# Mutating a minibinder against a bacterial DUF2750 protein

Our target was a bacterial DUF2750 domain-containing protein.

Target sequence: MKISQKQLEAVTALPGPKRYRHFVKVVADQEKVWGLYNNGWALAATNDENLTVFPVWPALEYAELCRASTWPDCTPKPIEIDEFIGTVIPELREEGIKLCIFCLANNRGVVPEYDEFLNDLNSALAQYE

Starting minibinder: MSEIEKLLEEAKELKKKGFNIYISFKEGYVLLEDPEGNEKRKDLTKEEVKELFRKAPQLFRLR

Computed backbone of the complex, before any changes:
């Protein structure tokens, strides 16, 4: 997916709940999520203490914004939707690691409950049959 | 100092020197990677991996 500079600025200006809805829509359409990777996946801590999160973005361009400021040695890397749901999420849940949806340098991402997120994502995926 | 605490202190010092540190819950290890890409692996039990991660989660990248 190719994102114009105007779209990038408009979407990143949205509040977290709207970025969450955008994420679910785009991920269901593209059937991939983006993380930051260098020989392993980047993790982060939130200021809400004792939360460790796995940050994800709906497109390479959004992950790249955070890469440059926070993880300069990483590269945006896609995770196919079947692997994300079937392999990645189950391991994160078992280890108490939550998702951070569409984190930005100056604007926190949404950290959803897994069951709510999976319901939203699966509902959106059913629309792209 | 326990073996896990010694490993944690080593990992913290190596992080300051530009090492990257990785953890695998599934395979039970910690991996230390220097800036040239040389790796040293330490195998741990699943309980030890979880204990290490819990003490300093921000040190690690996930494998």
């Amino acid at each position: 997916m190719k994102i114009s500079q105007k779209q990038l600025e408009a979407v990143t200006a949205l509040p977290g709940p709207k970025r969450y809805r955008h994420f679910v829509k785009v991920v269901a359409d593209q059937e991939k999520v983006w993380g930051l990777y260098n020989n392993g996946w980047a993790l982060a801590a939130t200021n809400d203490e004792n939360l460790t999160v796995f940050p994800v973005w709906p497109a390479l361009e959004y992950a790249e914004l955070c890469r440059a400021s926070t993880w300069p040695d990483c590269t945006p890397k896609p995770i196919e939707i079947d692997e994300f749901i079937g392999t990645v999420i189950p391991e994160l849940r078992e280890e108490g690691i939550k998702l951070c949806i569409f984190c930005l340098a100056n604007n926190r991402g949404v950290v959803p409950e897994y069951d709510e997120f999976l319901n939203d994502l699966n509902s959106a995926l059913a629309q792209y049959e | 100092m326990s073996e896990i605490e010694k490993l944690l202190e080593e990992a913290k010092e190596l992080k300051k020197k530009g090492f990257n540190i990785y953890i695998s819950f599934k395979e039970g290890y910690v991996l230390l990677e220097d800036p040239e890409g040389n790796e040293k692996r330490k195998d741990l039990t699943k309980e030890e991996v979880k204990e290490l991660f819990r003490k300093a989660p921000q040190l690690f990248r996930l494998r």

The effect of each sequence change was inferred by computation, so structures and outcomes alike are predictions, not measurements.

## Y22T

We begin in the binder's first strand, where Y22T was predicted to bind about as well as the starting design, our baseline. Tyrosine had hydrogen-bonded to the backbone of target N38 and rested against N39 and G40. Threonine instead bonded to N39 and its backbone, while neighboring polar contacts rearranged. One set of interactions apparently made up for another, and we kept tyrosine.

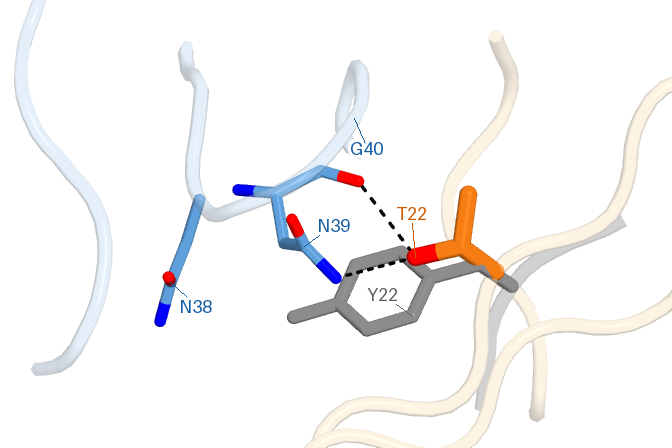
Y22T beside target N38, N39 and G40, with the old side chain in gray, the new one in orange and target residues in blue. In every panel, a dashed line is a polar contact in that particular model; the text goes by what most predictions agree on, which may be fewer bonds.

## N20D

The predicted effect of N20D, in the same strand, was a reduction in binding relative to the baseline. Asparagine had only grazed target D73, and the variant could not be placed reliably. Two nearby carboxylates may have repelled each other, though we had no dependable structure to check.

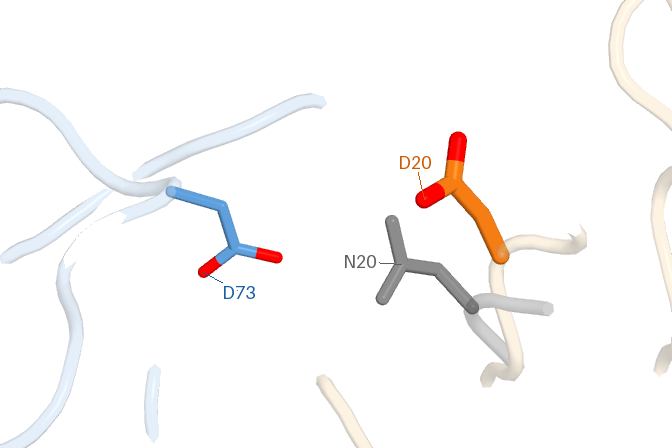
N20D with target D73.

## F25S

Following F25S, in the loop after that strand, the modelled complex was much less stable than the baseline. Phenylalanine had leaned against target E95, and with serine the binder's position became uncertain. A small polar side chain presumably could not replace the ring's broad nonpolar surface.

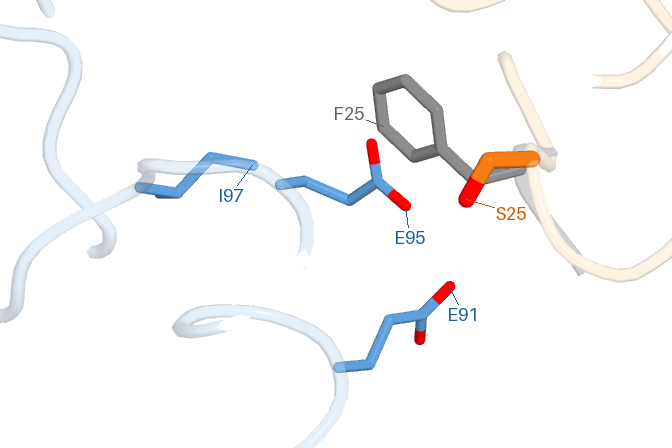
F25S laid onto the earlier design's pose, with target E91, E95 and I97.

## Q58F

Q58F, in the binder's final loop, came out far worse than the baseline in predicted binding. Glutamine had lain against target A45. A ring might seem a natural partner for alanine's methyl group, yet no trustworthy arrangement emerged. Perhaps it was too bulky for this spot.

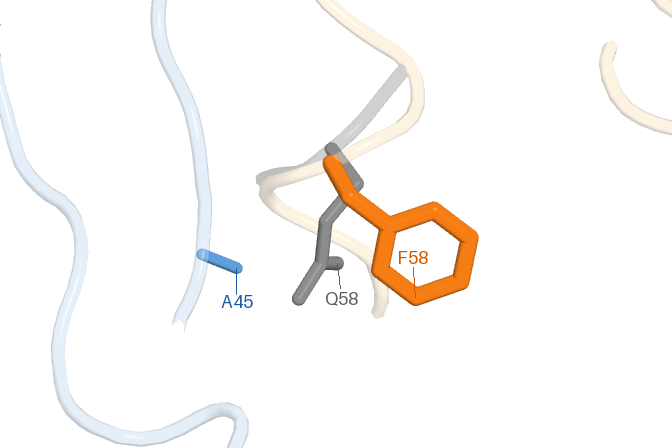
Q58F with target A45.

## R63Y

At the binder's C-terminus, the computed effect of R63Y was weaker binding than the baseline. Arginine had touched target N39 and hydrogen-bonded to its backbone. The tyrosine variant had no well-defined placement, possibly because a stiff ring could not follow the path of a long, flexible hydrogen-bond donor.

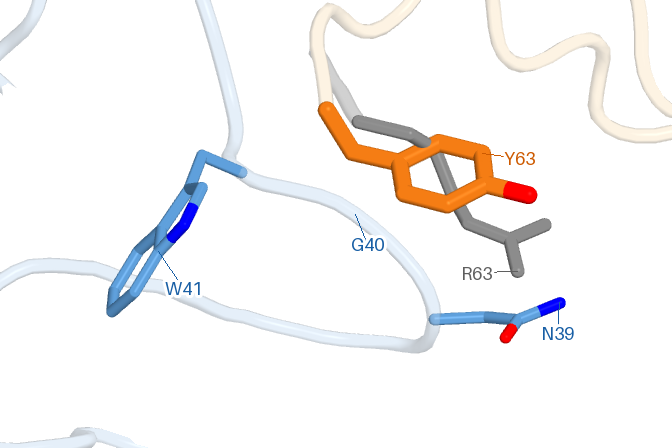
R63Y overlaid on the earlier design's pose, with target N39, G40 and W41.

## L62F

Following L62F, one residue back in the final loop, the predicted complex was more stable than the baseline. Leucine had made a backbone-to-backbone hydrogen bond with target W41 and touched L43 and F54. Phenylalanine kept all of that and also lay against W41, E91, L92, E95 and I97. The larger ring seems to have filled a mostly hydrophobic pocket more completely.

The binder also shifted. Its Y22 left target G40 and moved its hydrogen bond from the backbone of N38 to that of N39. Binder N20 met N39, S24 bonded to E95, and F25 stopped leaning on E95. We carried L62F forward as the new baseline.

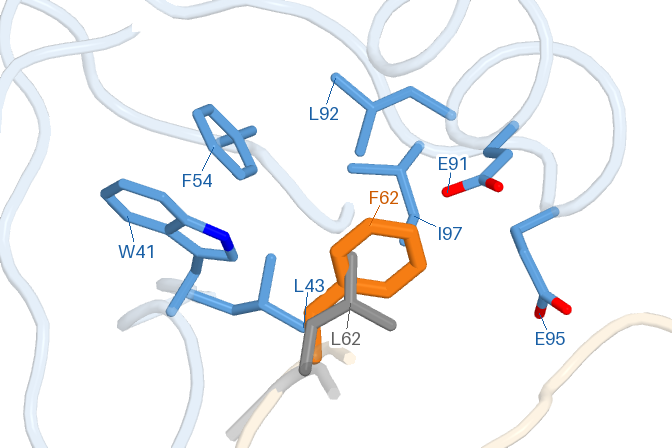
L62F among target W41, L43, F54, E91, L92, E95 and I97.

## F53W

In the binder's second helix, F53W was predicted to bind far worse than this new baseline. Phenylalanine had covered target L43, A44, A45 and T52, a largely nonpolar patch. With tryptophan, the model found no convincing fit, suggesting that the patch had little room for a double ring.

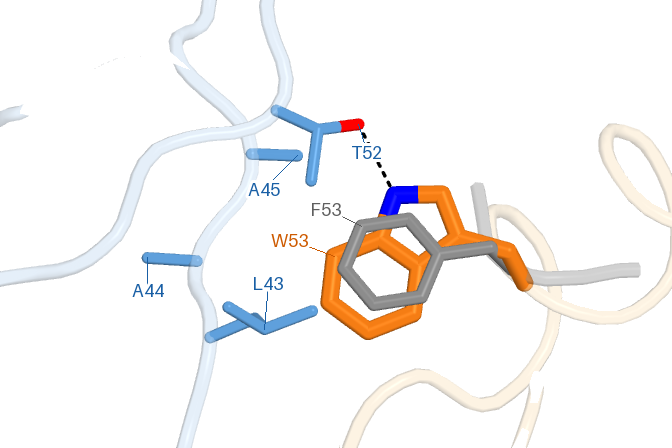
F53W with target L43, A44, A45 and T52.

## F25W

The effect of F25W on computed binding, judged against the baseline, was a large reduction. In the shifted pose, this loop phenylalanine sat against target T52 and I97, its backbone bonded to E95. Tryptophan preserved those contacts and even reached L43, so the contacts alone did not explain the loss. Notice that touching more of the target was no guarantee of a better prediction.

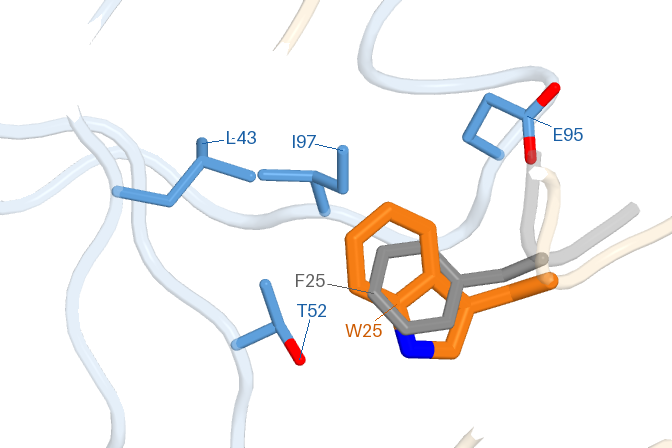
F25W with target L43, T52, E95 and I97.

## F25T

Following F25T at the same loop position, the complex was predicted to be far less stable than the baseline. Where phenylalanine had reached target T52 and I97, threonine left the binding geometry unresolved. Like serine, it was probably too short and polar to stand in for the ring.

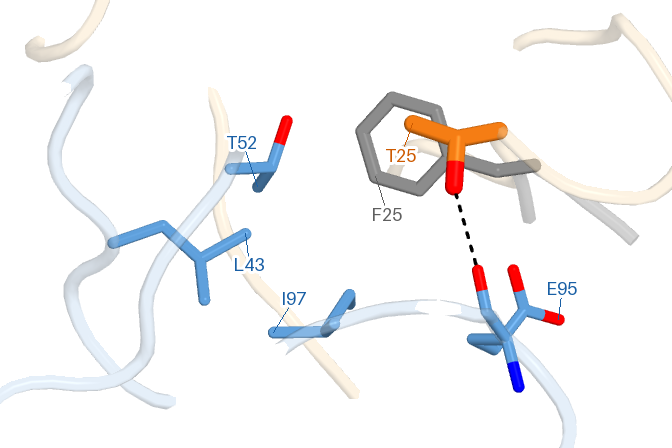
F25T with target L43, T52, E95 and I97.

## I23W

Back in the first strand, I23W fell far below the baseline in modelled binding. Isoleucine had just brushed target L43. Tryptophan reached I97, and binder R61 picked up N39, but binder F25 lost I97 and K26 lost its contact and backbone hydrogen bond with E95. The added bulk appears to have displaced the neighboring loop.

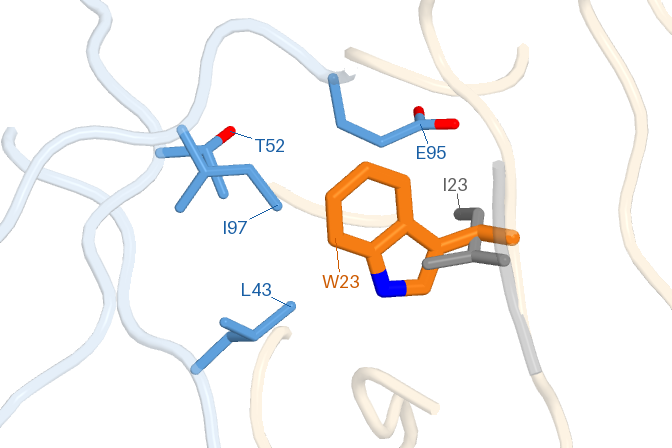
I23W with target L43, T52, E95 and I97.

## F25D

For F25D, the expected effect on binding was a steep drop from the baseline. The loop's phenylalanine had nestled against target T52 and I97, whereas aspartate gave no reliable complex. A negative charge was likely a poor match for hydrophobic I97 and acidic E95. With small, large and charged replacements all faring badly, this site seemed to need phenylalanine's particular size and shape.

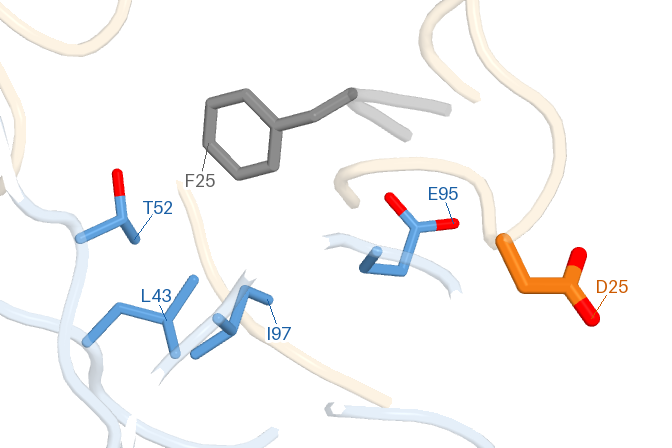
F25D superimposed on the earlier design's pose, with target L43, T52, E95 and I97.

## N20K

Following N20K in the first strand, the computed complex was much less stable than the baseline. Asparagine and lysine both lay against target N39, so the contacts offered no explanation. Since aspartate had also done poorly, simple repulsion from target D73 could not account for both results. The position may prefer a compact, neutral side chain.

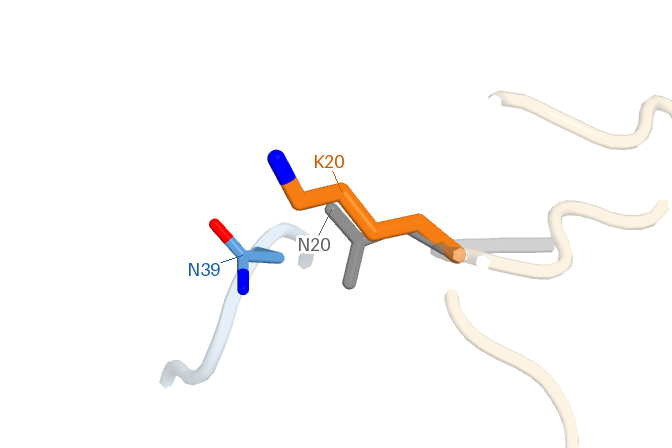
N20K with target N39.

## F53M

F53M, in the second helix, was roughly equivalent to the baseline in predicted binding. Methionine retained phenylalanine's contacts with target L43, A44 and T52 but let go of A45. Binder P57 settled against A44 and A45, while K26 lost some contact with E95. A flexible hydrophobic chain could apparently do the ring's job here, but with no gain we kept phenylalanine.

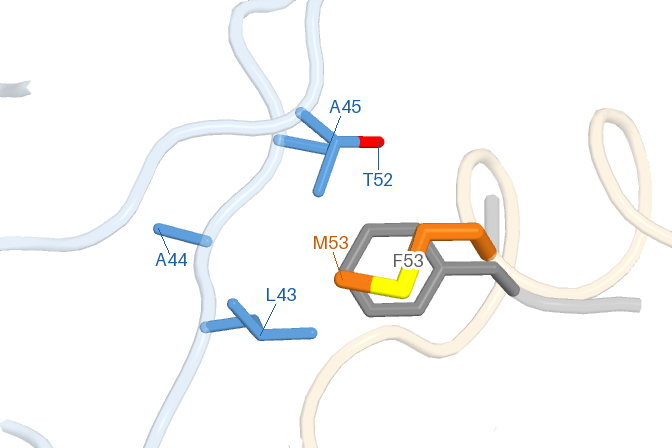
F53M with target L43, A44, A45 and T52.

## F53Y

The modelled effect of F53Y, at the same helical position, was a large loss of binding against the baseline. Tyrosine added only a hydroxyl to the ring that had covered target L43, A44, A45 and T52, yet the binder could no longer be positioned with confidence. Taken with tryptophan and methionine, this suggested a snug site that disfavored extra bulk or polar groups.

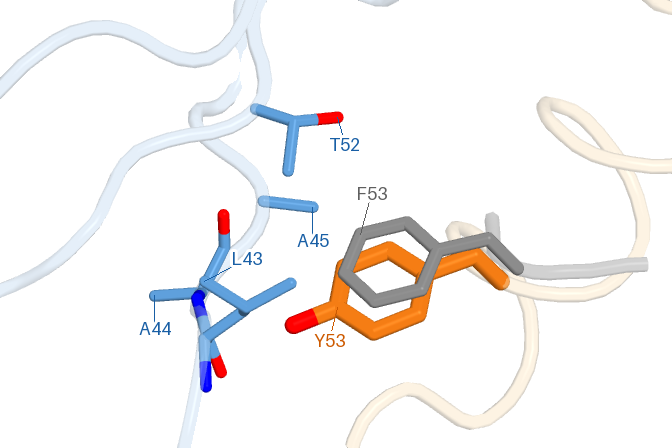
F53Y with target L43, A44, A45 and T52.

## R54Q

Following R54Q, next along that helix, the complex was predicted to be more stable than the baseline. Arginine had hydrogen-bonded to the backbone of target T46, and had both bonded to and rested on N50. Glutamine kept only the hydrogen bond to N50, so no new contact explained the gain. A shorter, neutral amide may have been less costly to hold in place. R54Q joined L62F in the baseline.

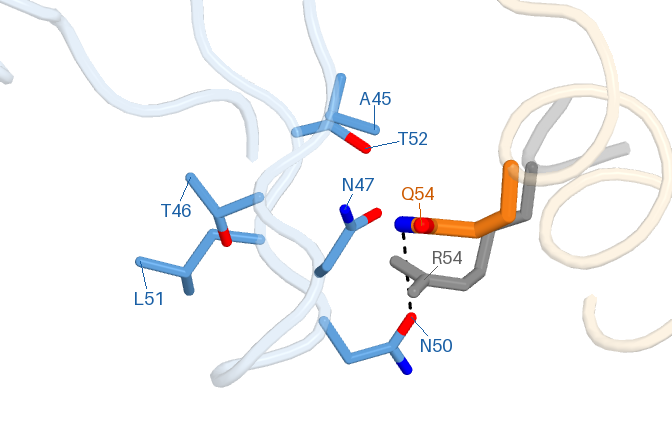
R54Q with target A45, T46, N47, N50, L51 and T52.

## K42Y

In the binder's third strand, K42Y was about level with the updated baseline in computed binding. Neither lysine nor tyrosine made lasting contact with the target. Elsewhere, binder Q58 gained a hydrogen bond to target W71, without evident benefit. We left lysine in place.

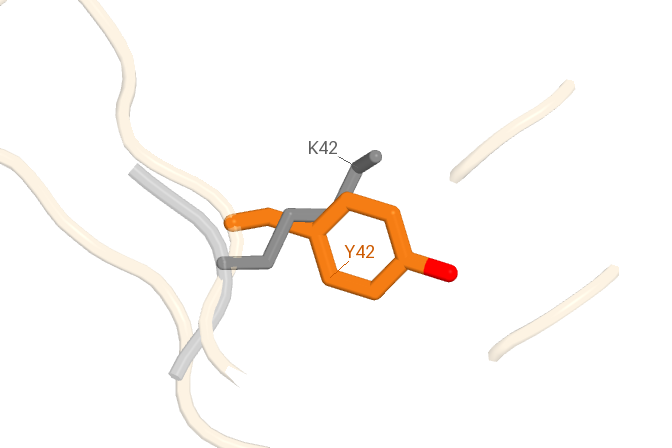
K42Y, with no target residue close enough to be drawn.

## P57K

The predicted effect of P57K, in the final loop, was a severe reduction in binding from the baseline. Proline had only skimmed target L43 and A45, yet lysine left the binder without a credible placement. Proline's rigidity may have shaped the loop leading to F62, or a long charged chain may have been unwelcome beside those nonpolar residues.

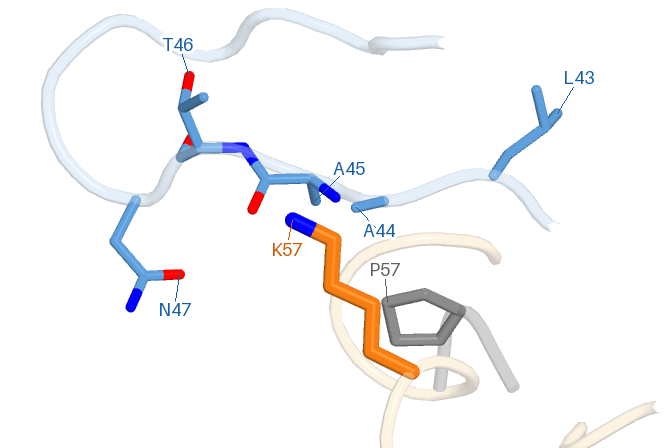
P57K laid onto the earlier design's pose, with target L43, A44, A45, T46 and N47.

## A11L

Following A11L, in the binder's first helix, the modelled complex was more stable than the baseline. Neither alanine nor leucine had any persistent contact with the target, so the interface did not explain this. Leucine may have improved packing within the binder and steadied its binding face. We added A11L to the baseline.

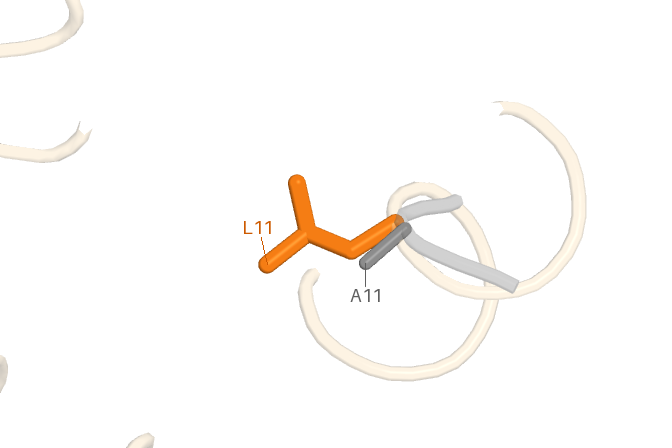
A11L, with no target residue near enough to be shown.

## F62I

F62I, in the final loop, was predicted to bind far worse than that baseline. Isoleucine kept the backbone hydrogen bond with target W41 and the contact with L43, but lost the ring's packing against W41, F54, E91, L92 and I97.

The pose shifted too, undoing several changes seen with L62F. Binder Y22 returned to target N38 and G40, F25 leaned on E95 again, and N20 and S24 lost their partners. This supported the idea that the ring both filled the pocket and set the binder's orientation, so phenylalanine stayed.

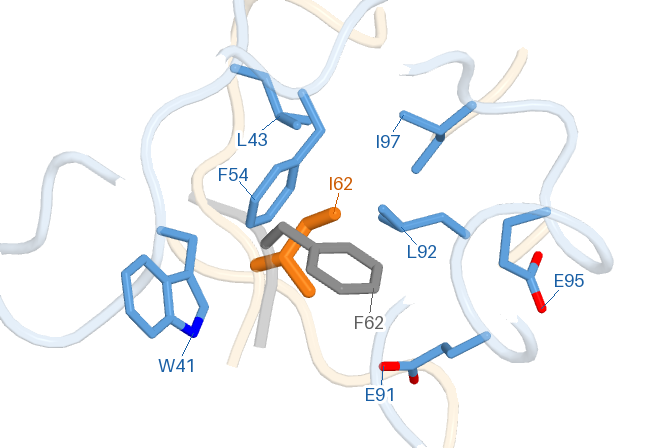
F62I among target W41, L43, F54, E91, L92, E95 and I97.

## The resulting design

The best design overall carried L62F, R54Q and A11L. It was predicted to bind far better than the starting minibinder, with a confidently modelled interface.

Final sequence: MSEIEKLLEELKELKKKGFNIYISFKEGYVLLEDPEGNEKRKDLTKEEVKELFQKAPQLFRFR

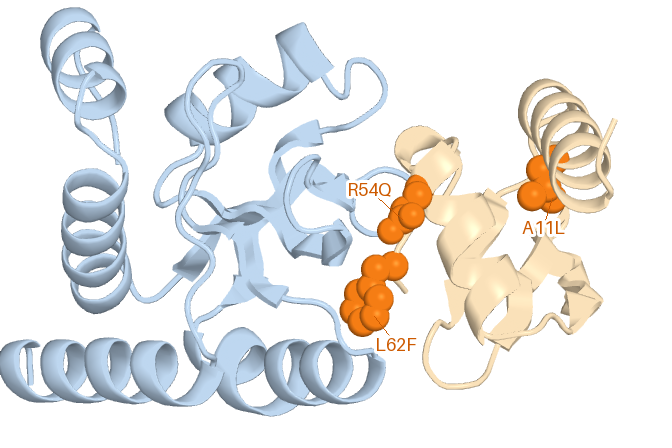
The whole final complex, with the target in pale blue, the binder in pale orange and the side chains that differ from the start as orange spheres.

## What this target wants from a binder

Above all, the predictions favored well-fitted hydrophobic side chains at binder positions 62, 25 and 53. Position 62 did best with phenylalanine, bonded through its backbone to target W41 and reaching L43, F54, L92 and I97. Position 25 wanted phenylalanine against target T52 and I97. Position 53 accepted phenylalanine or methionine over target L43, A44 and T52.

Around these, the modelled interface was polar. Binder N20 and Y22 met target N39, S24 bonded to E95, and the neutral amide of Q54 bonded to N50. Binder K26 and R61 formed salt bridges with target E94 and D73, though neither was tested by mutation. Away from the interface, leucine was favored over alanine at position 11.

The predictions argued against tryptophan at binder positions 23, 25 and 53, tyrosine at 53, small polar or acidic residues at 25, isoleucine at 62 and either charge at 20. They also favored leaving P57, Q58 and R63 in place over the replacements tried. Extra bulk paid off at the interface only at position 62, where the target appeared to have room for it.